User: A methionine on a helix of the Nif11 domain-containing protein from Chroococcales lies in the middle of the site for my 94-residue minibinder. How does the binder sit around it?

Target: MDNTTQLTPEEIQHYRQQFKDYPEALDALDLIAETDGDLIKSAGLLAMETGVKIPTRAGEEDNILDKLAKKCRSIVCDDDFINDLMKDLLTVAVATLAAGGQIPISVATSVVIYLAKKGIKQWCQFNA

Starting design: NPFLPPGNPAEQKETRDEALKILDGLKKEADDVVDDPKGMRELIEKTKNLFVLQNKHKASGQIADADYDEVTNATLAVIEDAANRYSRAAAAAQ

Predicted structure:
């Protein structure tokens, strides 16, 4: 199982504590738990539920999380966002990403967790 | 966490074929839920349950790994199409 797209029950509990005061982010974690920790499956369901358009495939190797992150690339690869994510300030990162207006908080939660696990500097380099 | 023995190739093929049949039904339901927020919520629940079933088959060896990948990727493609075609109905439910 791909470590960057899969959460263990322990990781889900950890993120629930970080987002304990952020109900829309907790909704995302509930769906992640219901899909056995799968960030791709849950992000797809969240996008469908909230009406988020998923960009057309530019490459066949992009998963749904890559497509959503690329939709918001100008925010994701901004130095301030990168620094927030590297400091594990996930609530700030989710709020910042959602404030751009392209994806709601629940979808942004899945994207932020994915980028934190993937390594945001690596992701931005490969998707420059 | 009890495991069933892996299925033989014929049983694994039957599991794959049944999963694709369920997915075809899901695609047809997706066409029917345009402008139907309640139907959309039911479709989401059915799709979630399909992922759970696919994971159970993989864990028990009742579907071959390549067939699991095929079915889950096809399910994700249905989700992607639905999100892109029906976003107006879902957004109106906010």
């Amino acid at each position: 199982m791909d470590n960057t797209t899969q959460l263990t029950p322990e990781e889900i509990q950890h993120y629930r504590q970080q987002f304990k005061d952020y109900p829309e982010a907790l909704d995302a974690l509930d769906l992640i738990a219901e899909t056995d920790g799968d960030l791709i499956k849950s992000a797809g369901l969240l996008a469908m539920e909230t009406g988020v358009k998923i960009p057309t495939r530019a490459g066949e190797e992009d998963n749904i999380l890559d497509k959503l992150a690329k939709k918001c690339r100008s925010i994701v690869c901004d130095d301030d966002f990168i620094n927030d994510l590297m400091k594990d300030l996930l609530t700030v990162a989710v709020a910042t990403l959602a404030a751009g207006g392209q994806i709601p908080i629940s979808v942004a939660t899945s994207v932020v967790i994915y980028l934190a696990k993937k390594g945001i500097k690596q992701w931005c380099q490969f998707n420059a | 966490n009890p495991f069933l023995p892996p299925g033989n190739p014929a049983e694994q093929k039957e599991t794959r074929d049944e999963a694709l049949k369920i997915l075809d039904g899901l695609k047809k339901e997706a066409d029917d839920v345009v402008d139907d927020p309640k139907g959309m919520r039911e479709l989401i629940e059915k799709t979630k349950n399909l992922f759970v079933l696919q994971n159970k088959h993989k864990a028990s060896g009742q579907i071959a790994d390549a067939d699991y990948d095929e079915v889950t990727n096809a399910t994700l493609a249905v989700i992607e199409d639905a999100a892109n075609r029906y976003s107006r109905a879902a957004a109106a439910a906010q």

Expert: Every structure and binding outcome here is a computational prediction, not a measurement. Binder helices 2 and 3 surround that methionine, target M48, with M40, L43, I44, I79 and A83. Binder T47, F51 and I79 cover nearby target L45. Salt bridges flank this hydrophobic patch, joining binder K48 to target E34 and binder E80 to target K67. Each design is built on and compared with the best so far, called the reference.

User: What do L43S and E80F together do to the strength of the complex?

Expert: They are predicted to weaken it greatly. In the reference, L43 lies against target M48, and E80 against target I54 and K67. The variant has no reliable pose. Lost hydrophobic cover or the lost salt bridge could be responsible, and this pair cannot separate them.

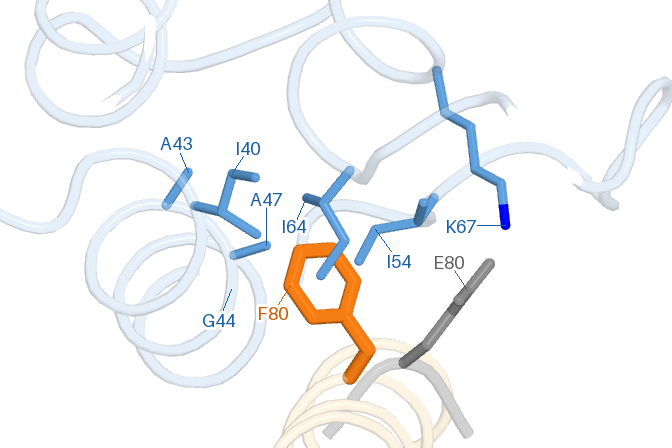
E80F overlaid on the reference pose near target I54, I64 and K67, with the old side chain gray, the new one orange and target residues blue. Each close-up shows one of several predicted models, with close polar atoms joined by dashes; the description keeps to bonds found in a majority of the models.

User: In your view, is F51Y a gain or a loss for binding?

Expert: Seemingly a large loss, as modelled. F51 rests on target K41 and L45, while the tyrosine design cannot be placed with confidence. Only a hydroxyl is added, so this spot may lack room or a hydrogen-bond partner for it.

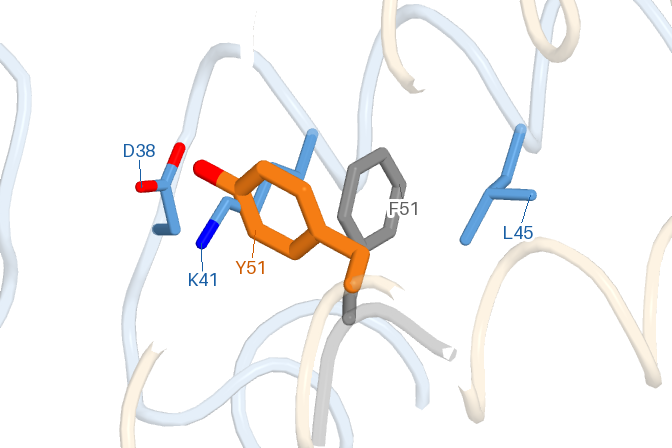
F51Y overlaid on the reference pose beside target D38, K41 and L45.

User: Quick sanity check on F51W with L76E: gain, loss, or wash?

Expert: A large predicted loss. Both original residues touch target K41, and L76 also meets target I40 and I64. No dependable new contacts emerge. A bulkier ring may crowd the site, or a charge may sit badly among isoleucines, but neither mutation is isolated.

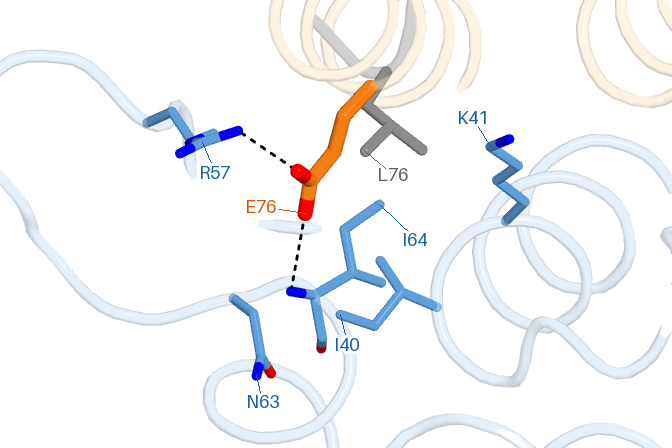
L76E with target I40, K41 and I64.

User: What do K48R and S87D do to the complex?

Expert: They weaken it sharply in the prediction. K48 pairs with target E34 and lies along target L45, while S87 touches target K53. Both new charges look complementary to those partners, yet the binding arrangement becomes uncertain. The contacts do not explain why.

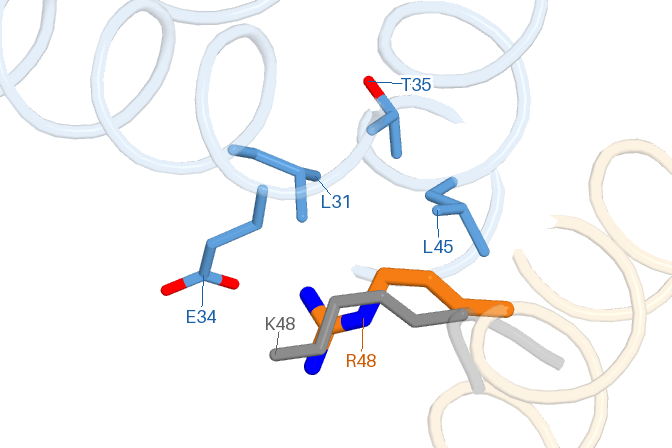
K48R overlaid on the reference pose near target L31, E34 and L45.

User: Would you call A90L a gain or a loss?

Expert: Seemingly a large gain in predicted binding, and this design becomes the reference. A90, late in helix 3, has no consistent target contact, whereas leucine just grazes target T50 and G51. It may extend the interface's edge or support the helix, but so light a touch hardly explains the size of the gain.

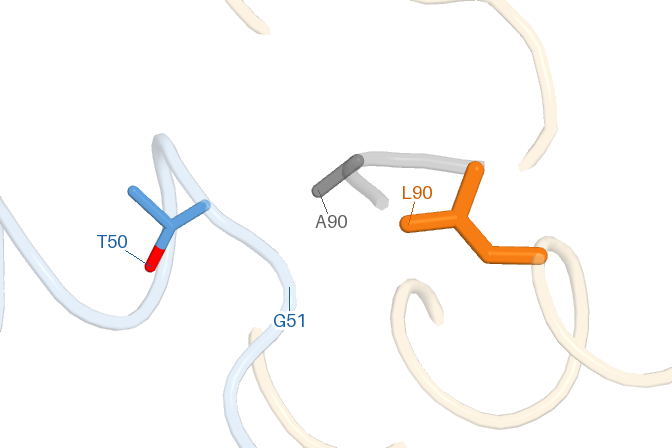
A90L near target T50 and G51, with the old binder overlaid on the new pose.

User: Quick check on E80W: gain, loss, or wash?

Expert: A heavy computed loss. E80 lies against target I54 and I64 and pairs with target K67; with tryptophan, no trustworthy pose appears. Hydrophobic neighbours apparently do not make up for the missing charge or the added bulk.

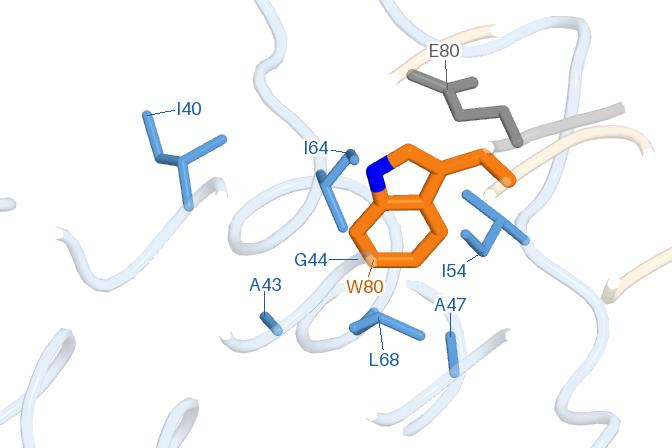
E80W overlaid on the reference pose among target I40, I54 and I64.

User: What does K48Y do to the strength of the complex?

Expert: It is expected to weaken it severely. The lysine's carbon chain runs along target L31 and L45, and its charged tip meets target E34. Tyrosine cannot form that salt bridge, which may be why this design has no convincing placement.

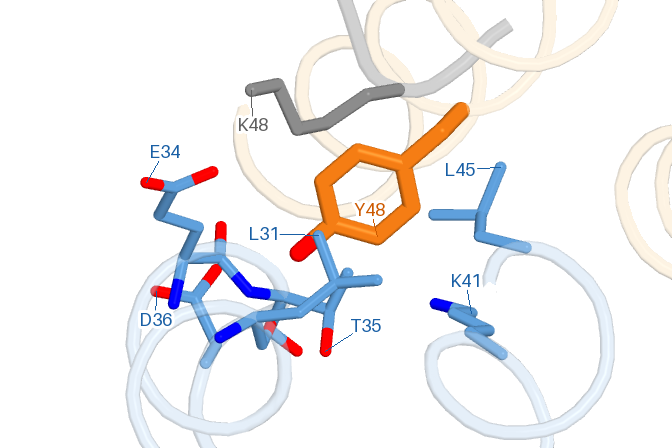
K48Y overlaid on the reference pose near target L31, E34 and L45.

User: Is V78F with A83S a gain or a loss, in your view?

Expert: Seemingly a gain, by the prediction, and both mutations join A90L in the reference. V78 makes no regular contact, but F78 reaches target M48. A83 touches target A47 and M48; S83 hydrogen-bonds to the backbone of target A47 and V52 while resting against M48 and I54. Aromatic rings suit methionine, and a small hydroxyl can satisfy backbone groups in a tight space, so either or both may help.

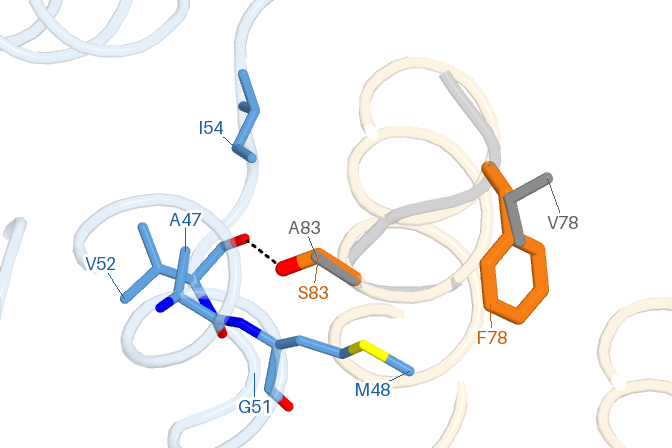
V78F and A83S with target A47, M48, V52 and I54.

User: E80W on this new reference: gain, loss, or wash?

Expert: Again a large predicted loss. E80 still has its salt bridge to target K67 beside I54 and I64, and the tryptophan design again lacks a reliable pose. The nearby mutations do not seem to relax the preference for glutamate.

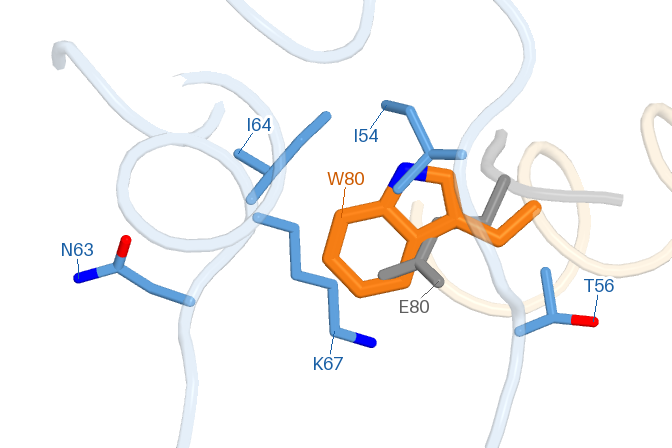
E80W with target I54, I64 and K67.

User: What does F51I do to the complex?

Expert: It greatly weakens the modelled complex. The phenyl ring covers target K41 and L45, and isoleucine leaves the pose unresolved. Since tyrosine also fares badly, the position seems to need a flat, nonpolar ring, beyond mere hydrophobicity.

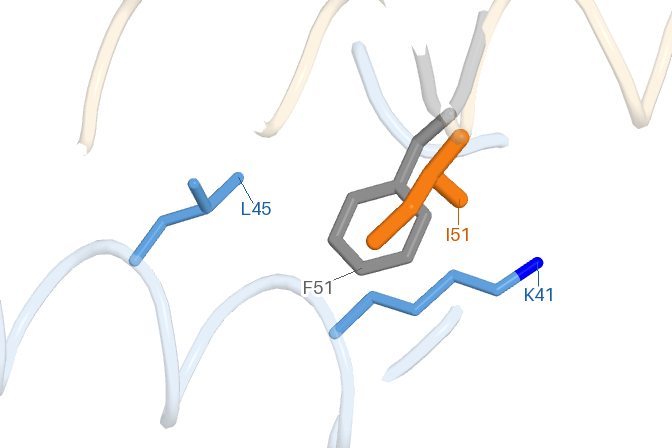
F51I overlaid on the reference pose beside target K41 and L45.

User: Do you read V52A as a gain or a loss?

Expert: Seemingly neither; a predicted wash, so the reference keeps V52. Valine only brushes target E34, and alanine makes no lasting contact, while binder S83 adds a touch on target A47. Position 52 looks peripheral.

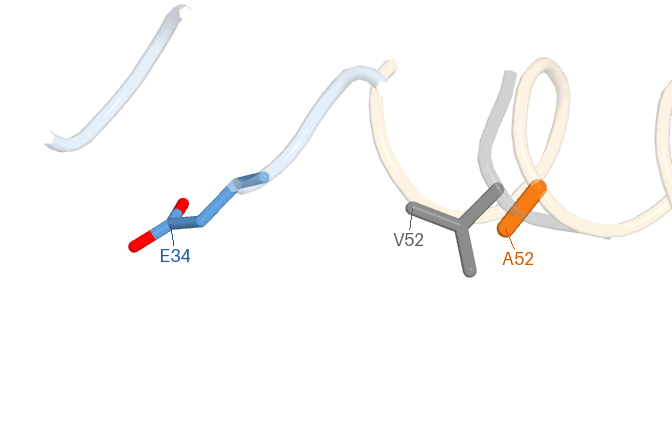
V52A beside target E34.

User: Quick sanity check on K48L: gain, loss, or wash?

Expert: A large loss, as computed. Leucine might in principle replace lysine's packing on target L31 and L45, but it offers target E34 no charge, and no dependable pose results. Hydrophobic contact alone appears insufficient here.

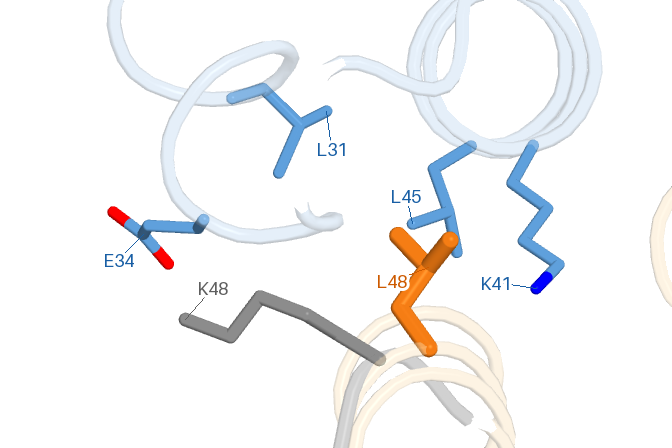
K48L overlaid on the reference pose near target L31, E34 and L45.

User: How does T47Y affect the strength of the complex?

Expert: It is predicted to weaken it. T47 sits on target L45, whereas tyrosine meets target M48. Binder I44 picks up contact with L45, but binder I79 loses it. The larger ring probably disturbs a closely fitted centre.

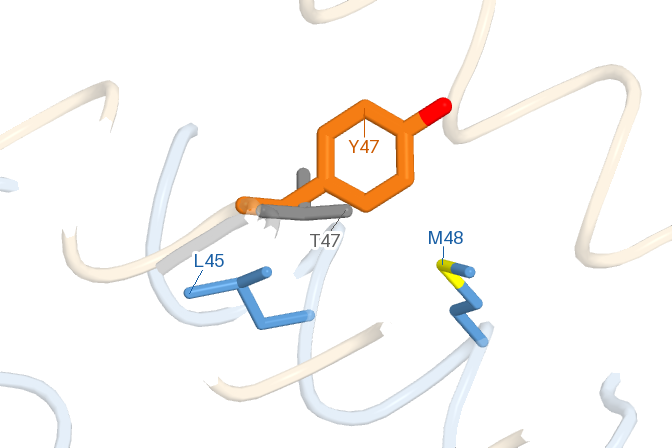
T47Y with target L45 and M48.

User: Is I44A a gain or a loss for binding?

Expert: Seemingly a gain in the model, and it is carried into the reference. Alanine keeps isoleucine's contacts with target M48 and E49, while binder R41 now reaches target E49 and binder Y86 reaches target T50. A smaller side chain may let both binder helices settle closer to the target.

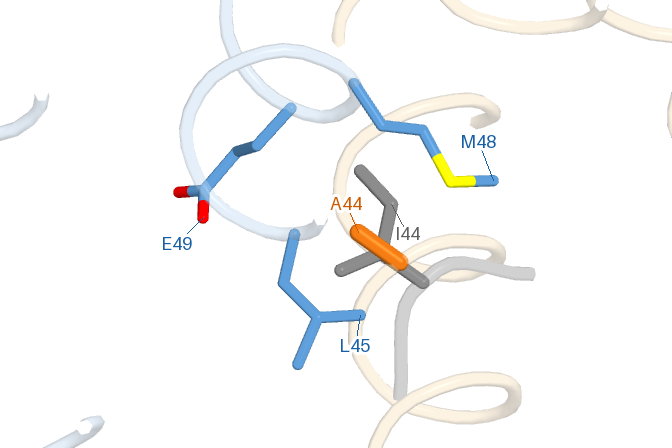
I44A with target L45, M48 and E49.

User: And K48F: gain, loss, or wash?

Expert: A large predicted loss. Phenylalanine keeps contact with target L31, E34 and L45 and adds T35, but the salt bridge is gone. Binder N55 also loses its hydrogen bond to target D36, and binder S83 its packing on target M48 and I54. The ring seems to both remove a charge pair and shift the wider interface.

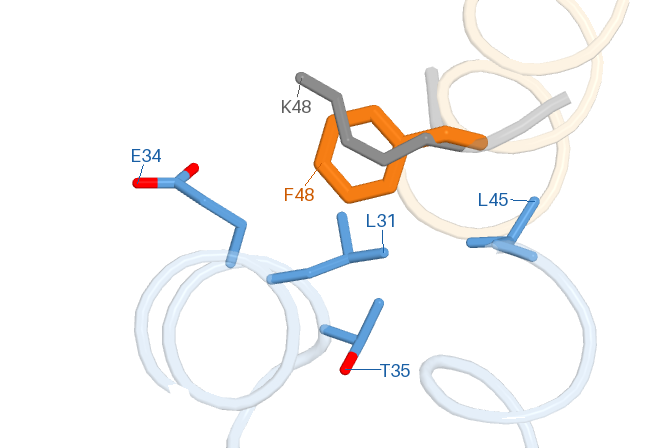
K48F with target L31, E34, T35 and L45.

User: What does R41H do to the strength of the complex?

Expert: Nothing notable is predicted, and R41 stays. Arginine lies against target E49; histidine does too and adds a hydrogen bond. That bond may be worth little at an edge where water competes for it.

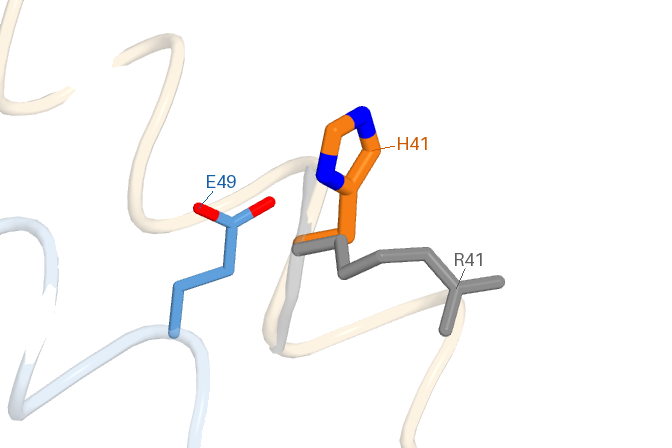
R41H beside target E49.

User: Would you judge A82I a gain or a loss?

Expert: Seemingly neither; a computed wash, so A82 remains. Both side chains touch target M48, and in the variant binder T47 does as well. The methionine may already be covered well enough that more contact adds little.

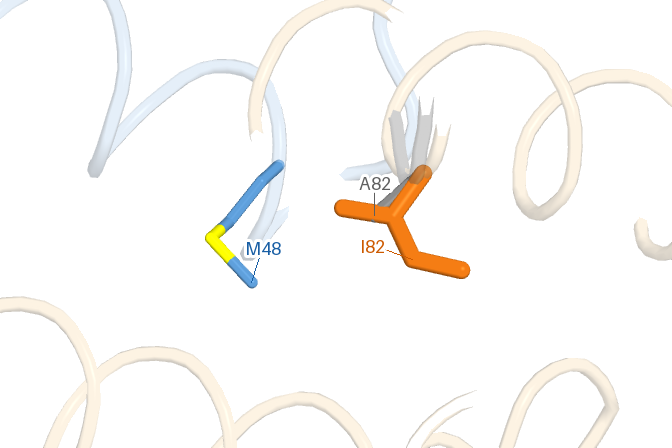
A82I beside target M48.

User: Quick check on S87Y: gain, loss, or wash?

Expert: A predicted wash, leaving the reference unchanged. Serine hydrogen-bonds to the backbone of target G51 and touches target K53. Tyrosine keeps only the K53 contact, and its broader surface may offset the lost bond.

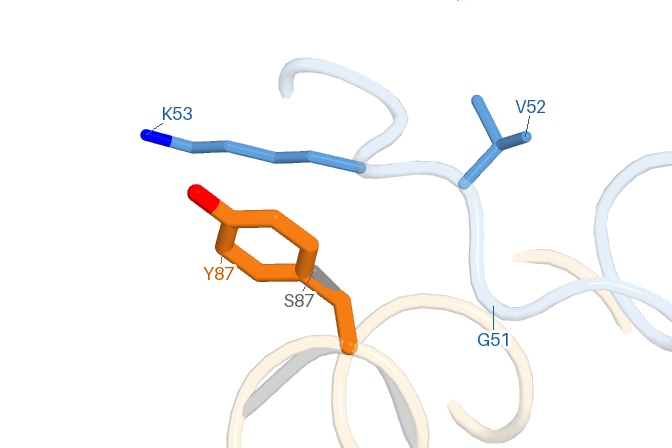
S87Y with target G51, V52 and K53.

User: Which design comes out best overall?

Expert: The one carrying I44A, V78F, A83S and A90L. Its predicted binding is far better than that of the start, and its interface is modelled with confidence.

Final design: NPFLPPGNPAEQKETRDEALKILDGLKKEADDVVDDPKGMRELAEKTKNLFVLQNKHKASGQIADADYDEVTNATLAFIEDASNRYSRALAAAQ

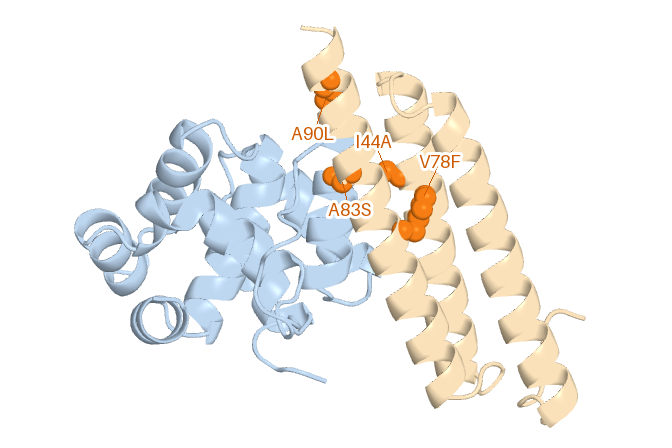
The whole final complex, with the target pale blue, the binder pale orange, and I44A, V78F, A83S and A90L as orange spheres.

User: What does this target want from a binder?

Expert: The predictions favor a snug, mostly hydrophobic cradle for target M48 and L45, formed by binder M40, L43, A44, T47, F78, I79 and A82, with L76 against target I40 and K41. Smaller side chains do better at binder positions 44 and 47, and extra bulk at 82 brings nothing notable.

Around that centre, they favor phenylalanine at binder position 51, lysine at 48 facing target E34, and glutamate at 80 facing target K67. Binder N55 and Y68 hydrogen-bond to target K41, while binder S83, N84 and S87 engage the target backbone between A47 and I54. Leucine is preferred to alanine at 90, although it makes no firm contact in the final complex, and F78 and S83 are supported only as a pair.

The predictions argue against trading either salt bridge for a hydrophobic or aromatic side chain, replacing F51 even with similar residues, or crowding position 47 with a large ring. Binder positions 41, 52 and 87 appear more forgiving.